User: The target is the Peptidase M15C domain-containing protein from Nitrosomonadales.

Target sequence: MSSRSLDDLNQATMQRAVIHMQLCAAKGVELLIYCTLRSNAEQTALYSIGRTKDGKIVTNARAGESAHNPDEFGKASAYDCCPMIGGKPMWDSNHPSWKIVGSCGEEAGLLWAGRWTGKLKESCHFQDPNWRNPT

Starting binder: QSDLSDFKSGEELAKDAANPDSPEFRGTRSLMRNLGFEDTSPEVVIDFVRKNAAKLFKDPKNGIEFLFDAKKILKA

Modelled complex:
């Protein structure tokens, strides 16, 4: 259900993702984008984990409440990414490359969930600041 | 012409992207992975640059060293 295709990003988010990749590369970090569009049905399924289904809660967003969910043109306004180190994803969010990924995404004009507090903090997540009012 | 002299041409960007130690190579490899290439060994990246140089790079602007035209690559 979820996509990692750049073509599933709306135009503004894709342009920022391209700039984000270039800024990271200039600082020695290759960016891997592994999630873009997430359907409303998939978002509902994720929301159910830790509520009506077994597991640990993974999201507080219902269908349509995530920037990964389709806009009016069926495109995502957010993506998840990680640094690539030595040809492999760097999943340890304490690794210094994550500060490069985060600051470069902000320089590209995205909001970085790594700045958020509490359970909303997500080092991998970037979104268009205008995602509820895309133009 | 000072604005134009501050930016690399597409030909210069393509030369730089063929160098595995360059940020242009790193940026190209990152783009290829995000376009769905599973094999991004240096020889595959260099071949991609050689075949797509005119579509791959634009002159940089606003202080960014280079820009991809990802839409042209996706449509090809």
């Amino acid at each position: 259900m979820s996509s990692r295709s750049l073509d599933d990003l709306n135009q503004a988010t894709m342009q920022r993702a391209v700039i984000h990749m270039q800024l990271c590369a200039a600082k020695g970090v290759e960016l891997l984008i592994y999630c873009t569009l997430r359907s409303n049905a998939e978002q509902t399924a994720l929301y159910s984990i830790g509520r009506t289904k077994d597991g640990k809660i993974v999201t507080n967003a219902r269908a349509g409440e995530s920037a990964h969910n389709p806009d009016e043109f069926g495109k995502a306004s957010a993506y998840d990414c990680c640094p690539m180190i030595g040809g492999k994803p760097m999943w340890d969010s304490n690794h210094p490359s994550w500060k490069i990924v985060g600051s470069c995404g902000e320089e590209a004009g995205l909001l970085w969930a790594g700045r958020w507090t509490g359970k909303l903090k997500e080092s991998c997540h970037f979104q268009d600041p205008n995602w509820r009012n895309p133009t | 012409q000072s604005d134009l002299s501050d930016f690399k041409s597409g030909e210069e960007l393509a030369k730089d992207a063929a160098n595995p130690d360059s940020p242009e190579f790193r940026g190209t490899r990152s783009l290829m992975r995000n376009l769905g290439f599973e094999d991004t060994s240096p020889e595959v990246v260099i071949d991609f640059v050689r075949k797509n140089a005119a579509k791959l790079f634009k002159d940089p602007k606003n202080g960014i060293e280079f820009l991809f035209d990802a839409k042209k690559i996706l449509k090809a």

All structures and binding outcomes here come from computation, not measurement.

In the first trial, the binder takes G to A at position 27 and K to F at position 71. Would binding get stronger?

Advisor: Yes, it is predicted to get stronger. Binder K71 gives up a salt bridge with target D7, and F71 rests against target M14, a nonpolar partner that suits an aromatic ring. Binder A27 only grazes the target, but may steady its own helix. Either substitution could be responsible, and both carry forward into the reference, the best design so far.

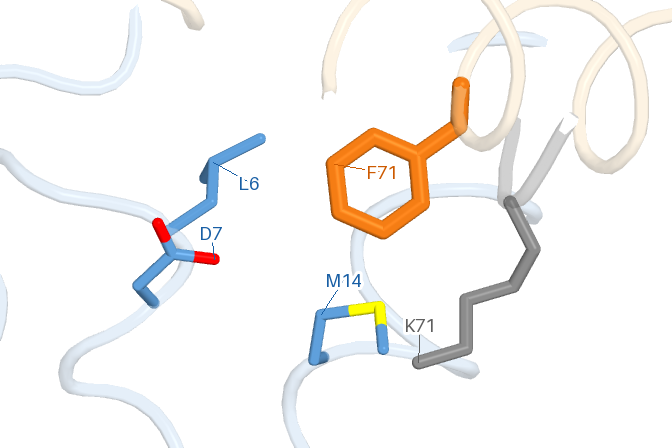
K to F at position 71, with the old side chain gray, the new one orange, and target L6, D7 and M14 blue. Here and below, any dashes link polar atoms that lie close in one sampled model; the description keeps to bonds found in a majority of the models.

User: Is R to I at position 29, with L to T at position 67, an upgrade?

Advisor: No, a large predicted downgrade, with no reliable pose. In the reference, binder R29 forms a salt bridge with target E30, and binder L67 lies against target V18 and Q22. Isoleucine has no charge, and threonine is smaller and more polar than leucine, so both contacts probably suffer.

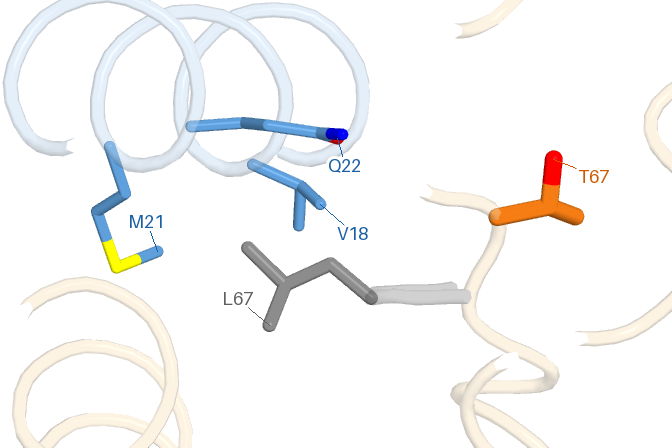
L to T at position 67, overlaid on the reference pose near target V18, M21 and Q22.

User: With R to Y at position 26 and L to H at position 67, would the complex be more or less stable?

Advisor: Much less stable, in the prediction. Binder Y26 still touches target A25, G28 and E30, but lacks the arginine's hydrogen bond to the A25 backbone. Binder H67 keeps target Q22 and loses V18, suggesting a poorer nonpolar fit.

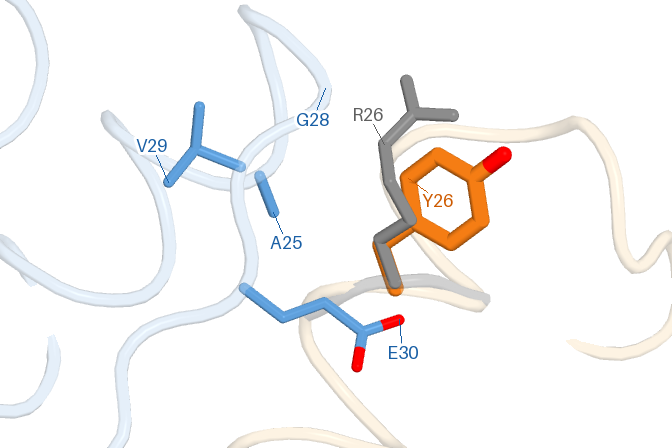
R to Y at position 26, beside target A25, G28 and E30.

User: Would S to Q at position 30 and F to R at position 68 strengthen binding?

Advisor: No, it is predicted to weaken sharply, and no dependable pose emerges. Binder S30 hydrogen-bonds to the backbone of target L31, where glutamine may be too long. Binder F68 covers target Q15, V18 and I19, a largely nonpolar patch that likely disfavors arginine.

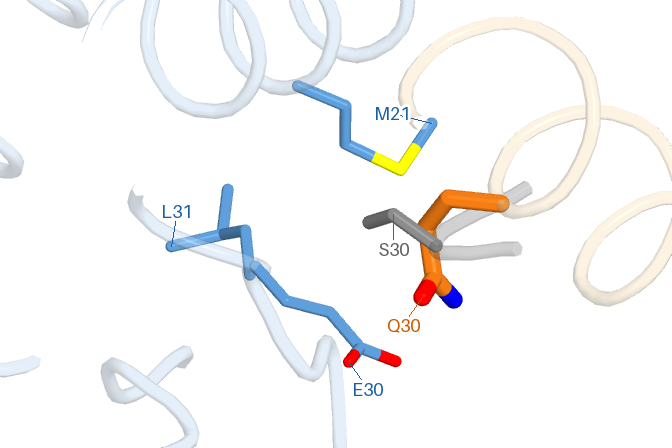
S to Q at position 30, near target M21, E30 and L31.

User: Are G to Q at position 63 and K in place of L at position 67 an upgrade?

Advisor: No, a predicted downgrade. Binder G63 has a backbone hydrogen bond with target Q22, whereas Q63 makes no lasting contact. Binder K67 still reaches Q22, but both it and binder F68 lose target V18, plausibly because the charge disturbs this nonpolar cluster.

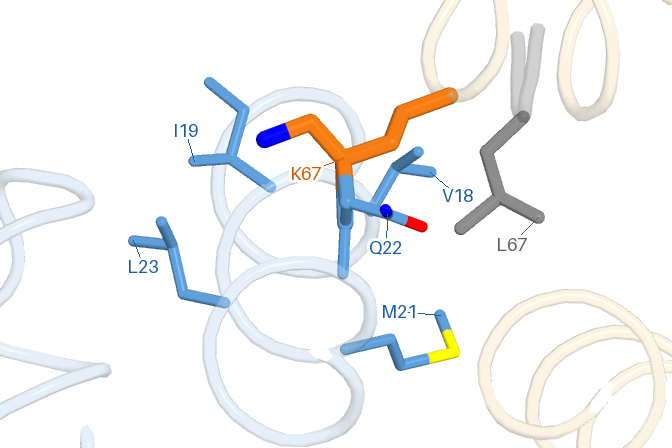
L to K at position 67, near target V18, M21 and Q22.

User: What happens to the complex's stability with A to V at position 27 and F to Y at position 68?

Advisor: It is predicted to fall steeply. The bulkier binder V27 now presses on target M21 and Q22, while binder L31 and N34 lose M21. Binder Y68 trades target Q15, V18 and I19 for M14. Both additions are small, so the fit here seems tight.

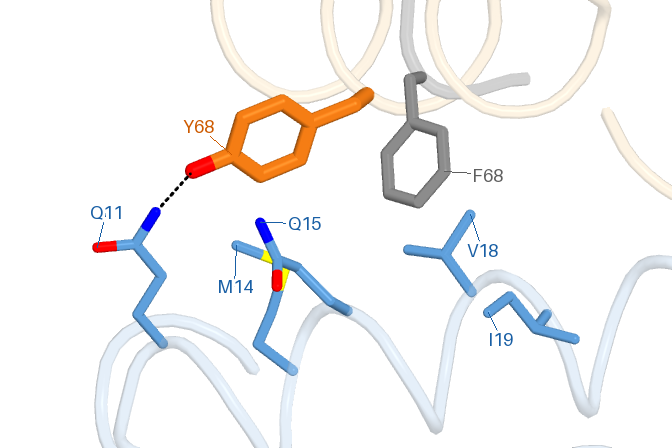
F to Y at position 68, near target M14, Q15, V18 and I19.

User: If the binder carried N to I at position 34 and L to F at position 67, would it bind more strongly?

Advisor: No, the prediction is far weaker binding, with no trustworthy pose. Binder N34 hydrogen-bonds to the backbone of target L31 and I33, which an isoleucine side chain cannot do. Phenylalanine might also crowd target V18 and Q22, where binder L67 sits.

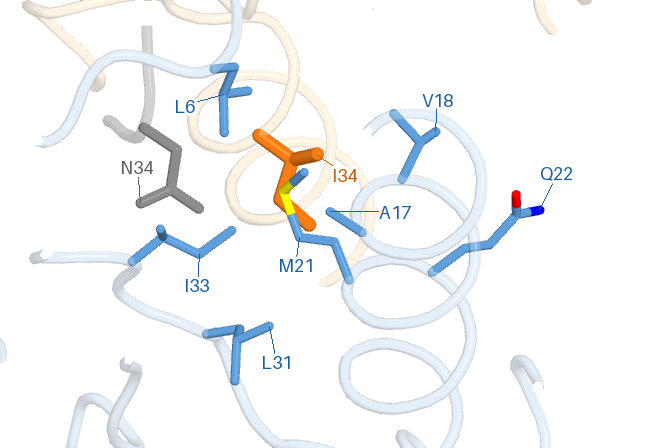
N to I at position 34, overlaid on the reference pose near target M21, L31 and I33.

User: Is R to I at position 29 an upgrade when paired with F to M at position 71?

Advisor: No, a major predicted downgrade, again without a clear pose. Binder I29 cannot form the salt bridge with target E30, and methionine replaces the ring against target M14. Both trials with I29 fare badly, which casts suspicion on it, though neither tests it alone.

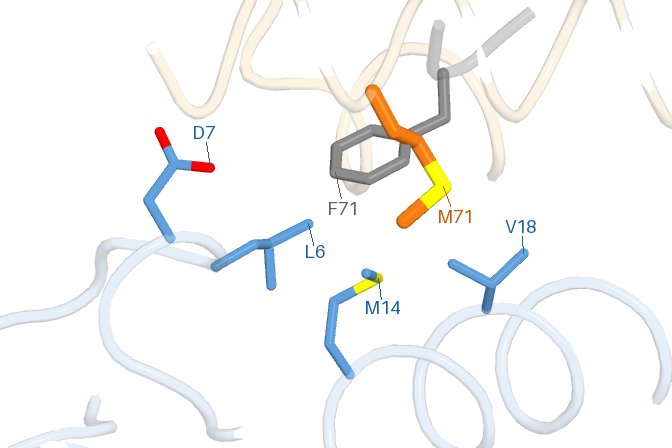
F to M at position 71, overlaid on the reference pose near target M14 and V18.

User: Would E to A at position 12 and V to L at position 49 make the complex more or less stable?

Advisor: Much more stable, as modelled. Neither binder position makes steady target contact before or after. Elsewhere, binder L67 gains target M21 and binder P23 loses target A26, which hardly explains so large a gain. Alanine and leucine both favor helices, so they may firm up the binder's first and third helices. Both substitutions join the reference.

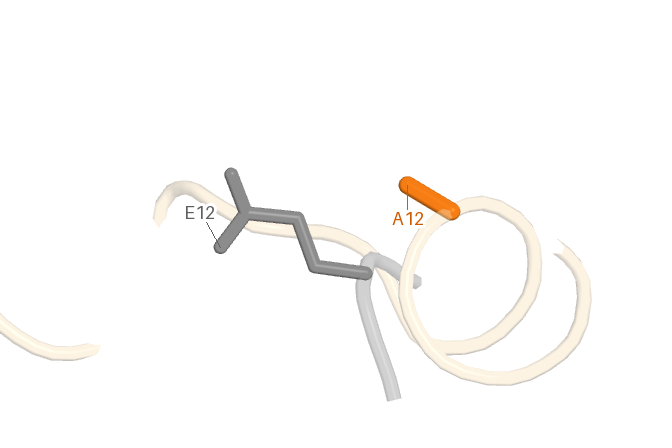
E to A at position 12, with no target residue close enough to show.

User: Would binding get stronger with P to W at position 23 and N to R at position 34?

Advisor: No, it is expected to weaken greatly, and the pose is unresolved. Binder P23 only brushes target A25 and A26, while binder N34 nestles against target M21, L32 and I33. Arginine is probably too long to reproduce its backbone hydrogen bonds, and tryptophan may add crowding.

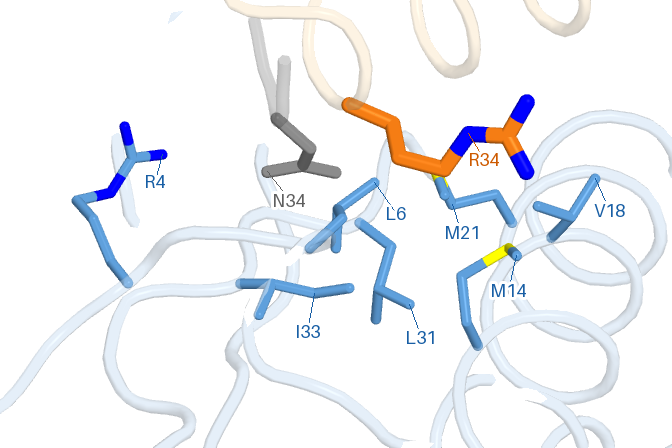
N to R at position 34, overlaid on the reference pose near target M21, L31 and I33.

User: Is R to F at position 29, with I to T at position 64, an upgrade?

Advisor: No, a steep predicted downgrade. Binder F29 touches target E30 but cannot pair with its charge. Binder T64 loses the isoleucine's packing against target I19 and Q22. New backbone hydrogen bonds from binder G63 and T64 to Q22 apparently fail to compensate.

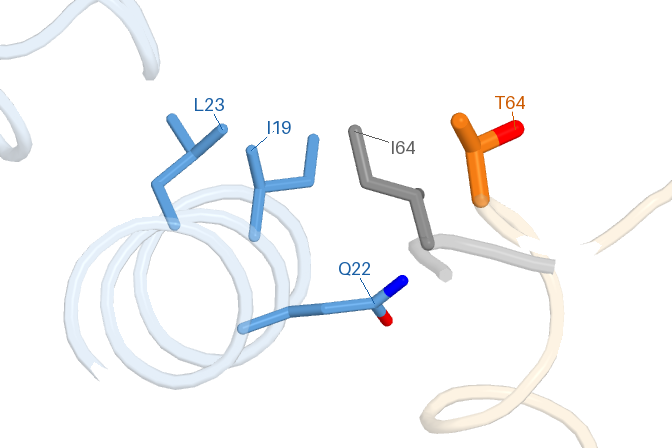
I to T at position 64, near target I19, Q22 and L23.

User: Would the complex be more or less stable with G to M at position 63 and I to L at position 64?

Advisor: Less stable, by prediction. Binder position 63 only skims target Q22 either way. Binder L64 loses target I19 and scarcely reaches Q22, suggesting that isoleucine's shape matters as well as its nonpolar character.

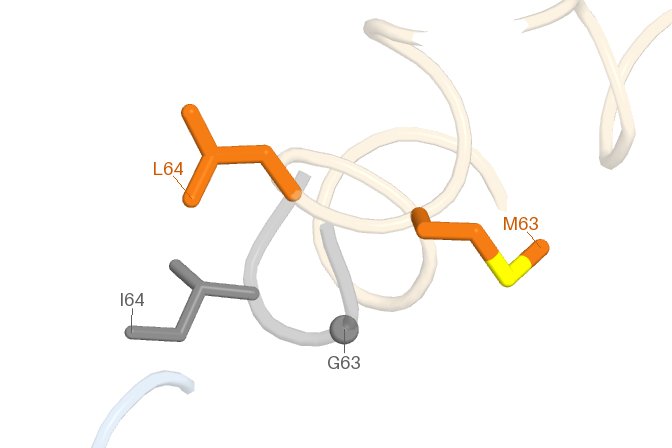
I to L at position 64 and G to M at position 63, with no target residue close enough to show.

User: Do L to M at position 31 and L to D at position 67 strengthen binding?

Advisor: No, predicted binding is far weaker, and the pose moves. Binder M31 keeps target M21 and adds V18, but binder D67 loses the leucine's hold on V18, M21 and Q22, and binder I64 detaches too. A carboxylate probably resists burial here, despite new contacts such as a salt bridge from binder K72 to target D7.

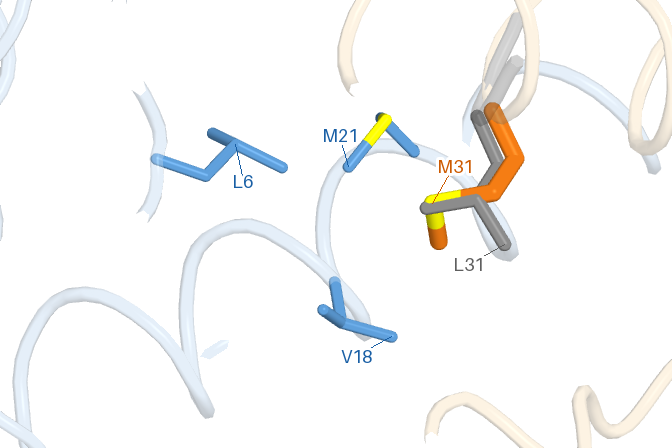
L to M at position 31, near target L6, V18 and M21.

User: Is L to R at position 67, with K to H at position 75, an upgrade?

Advisor: No, the prediction is a large downgrade. Binder R67 loses target V18 and M21 and hardly meets Q22. Binder H75, likely mostly neutral, loses the lysine's salt bridge with target D7. Either loss could matter.

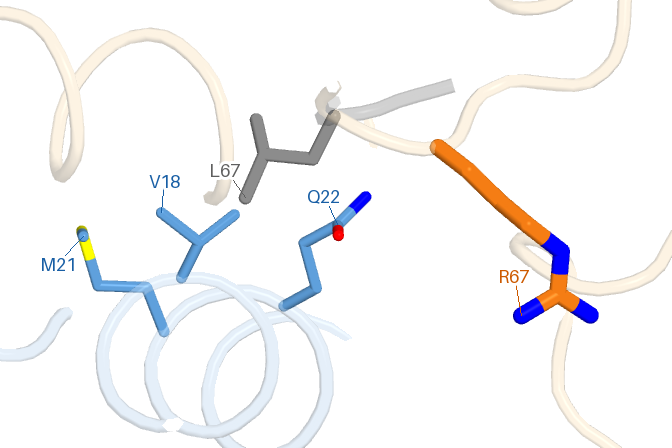
L to R at position 67, near target V18, M21 and Q22.

User: How would R to K at position 26 and S to L at position 30 affect the complex's stability?

Advisor: It is predicted to be far less stable, with no convincing pose. Lysine keeps the charge of binder R26, but may miss its hydrogen bond to target A25. Leucine lacks the hydroxyl of binder S30 and adds bulk beside the backbone of target L31.

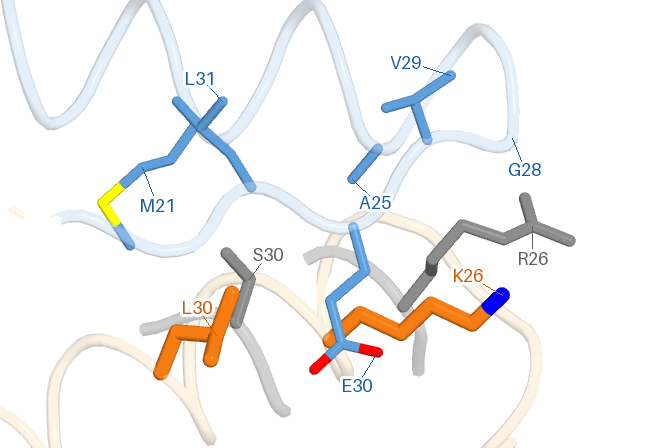
R to K at position 26 and S to L at position 30, near target A25, E30 and L31.

User: Would S to Q at position 30 and L to A at position 67 make binding stronger?

Advisor: No, it is predicted to weaken greatly, leaving the pose uncertain. Binder Q30 may again overshoot the backbone of target L31, while alanine is probably too short to fill the leucine's place against target V18, M21 and Q22.

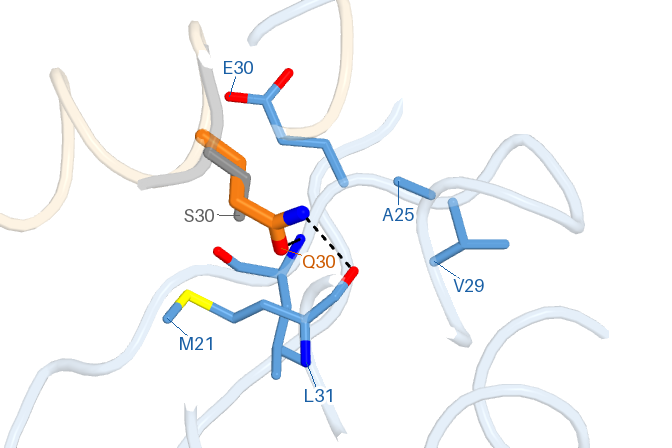
S to Q at position 30, near target M21, E30 and L31.

User: Which design is best overall, and what does this target want?

Advisor: The best is the reference from the ninth trial, carrying A12, A27, L49 and F71. Its predicted binding is far better than the starting binder's, and its modelled interface is confident.

Final binder: QSDLSDFKSGEALAKDAANPDSPEFRATRSLMRNLGFEDTSPEVVIDFLRKNAAKLFKDPKNGIEFLFDAFKILKA

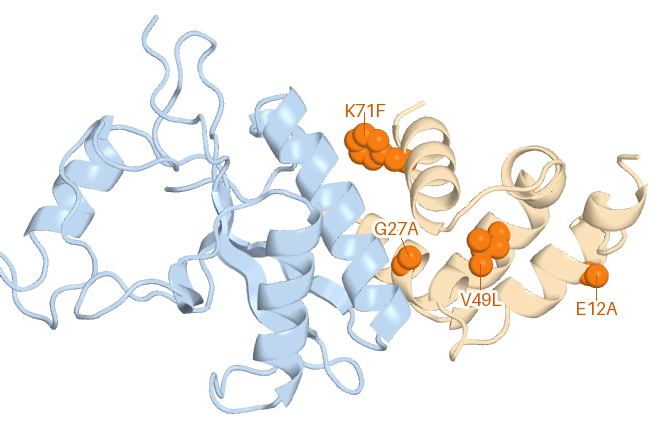
The final complex, with the target pale blue, the binder pale orange and the changed side chains as orange spheres.

Because the substitutions come in pairs, each position's role is an inference. On the binder's second helix, the predictions favor precise polar contacts: R26 to the backbone of target A25, R29 and R33 to the charge of target E30, and compact S30 and N34 to the backbone of the target's L31 to I33 strand. Small A27 sits alongside, with binder L31 and L35 against target M21 and L6.

On the fourth helix, they favor nonpolar I64, L67, F68 and F71 along the target helix from M14 to Q22, with binder K75 paired to target D7. Helix-friendly residues away from the interface also appear to help. They disfavor removing the positive charge at binder position 29, enlarging positions 30 or 34, and putting polar or charged residues at 64, 67 or 68. Leucine looks especially well suited to position 67, since every trial that replaces it has weaker predicted binding.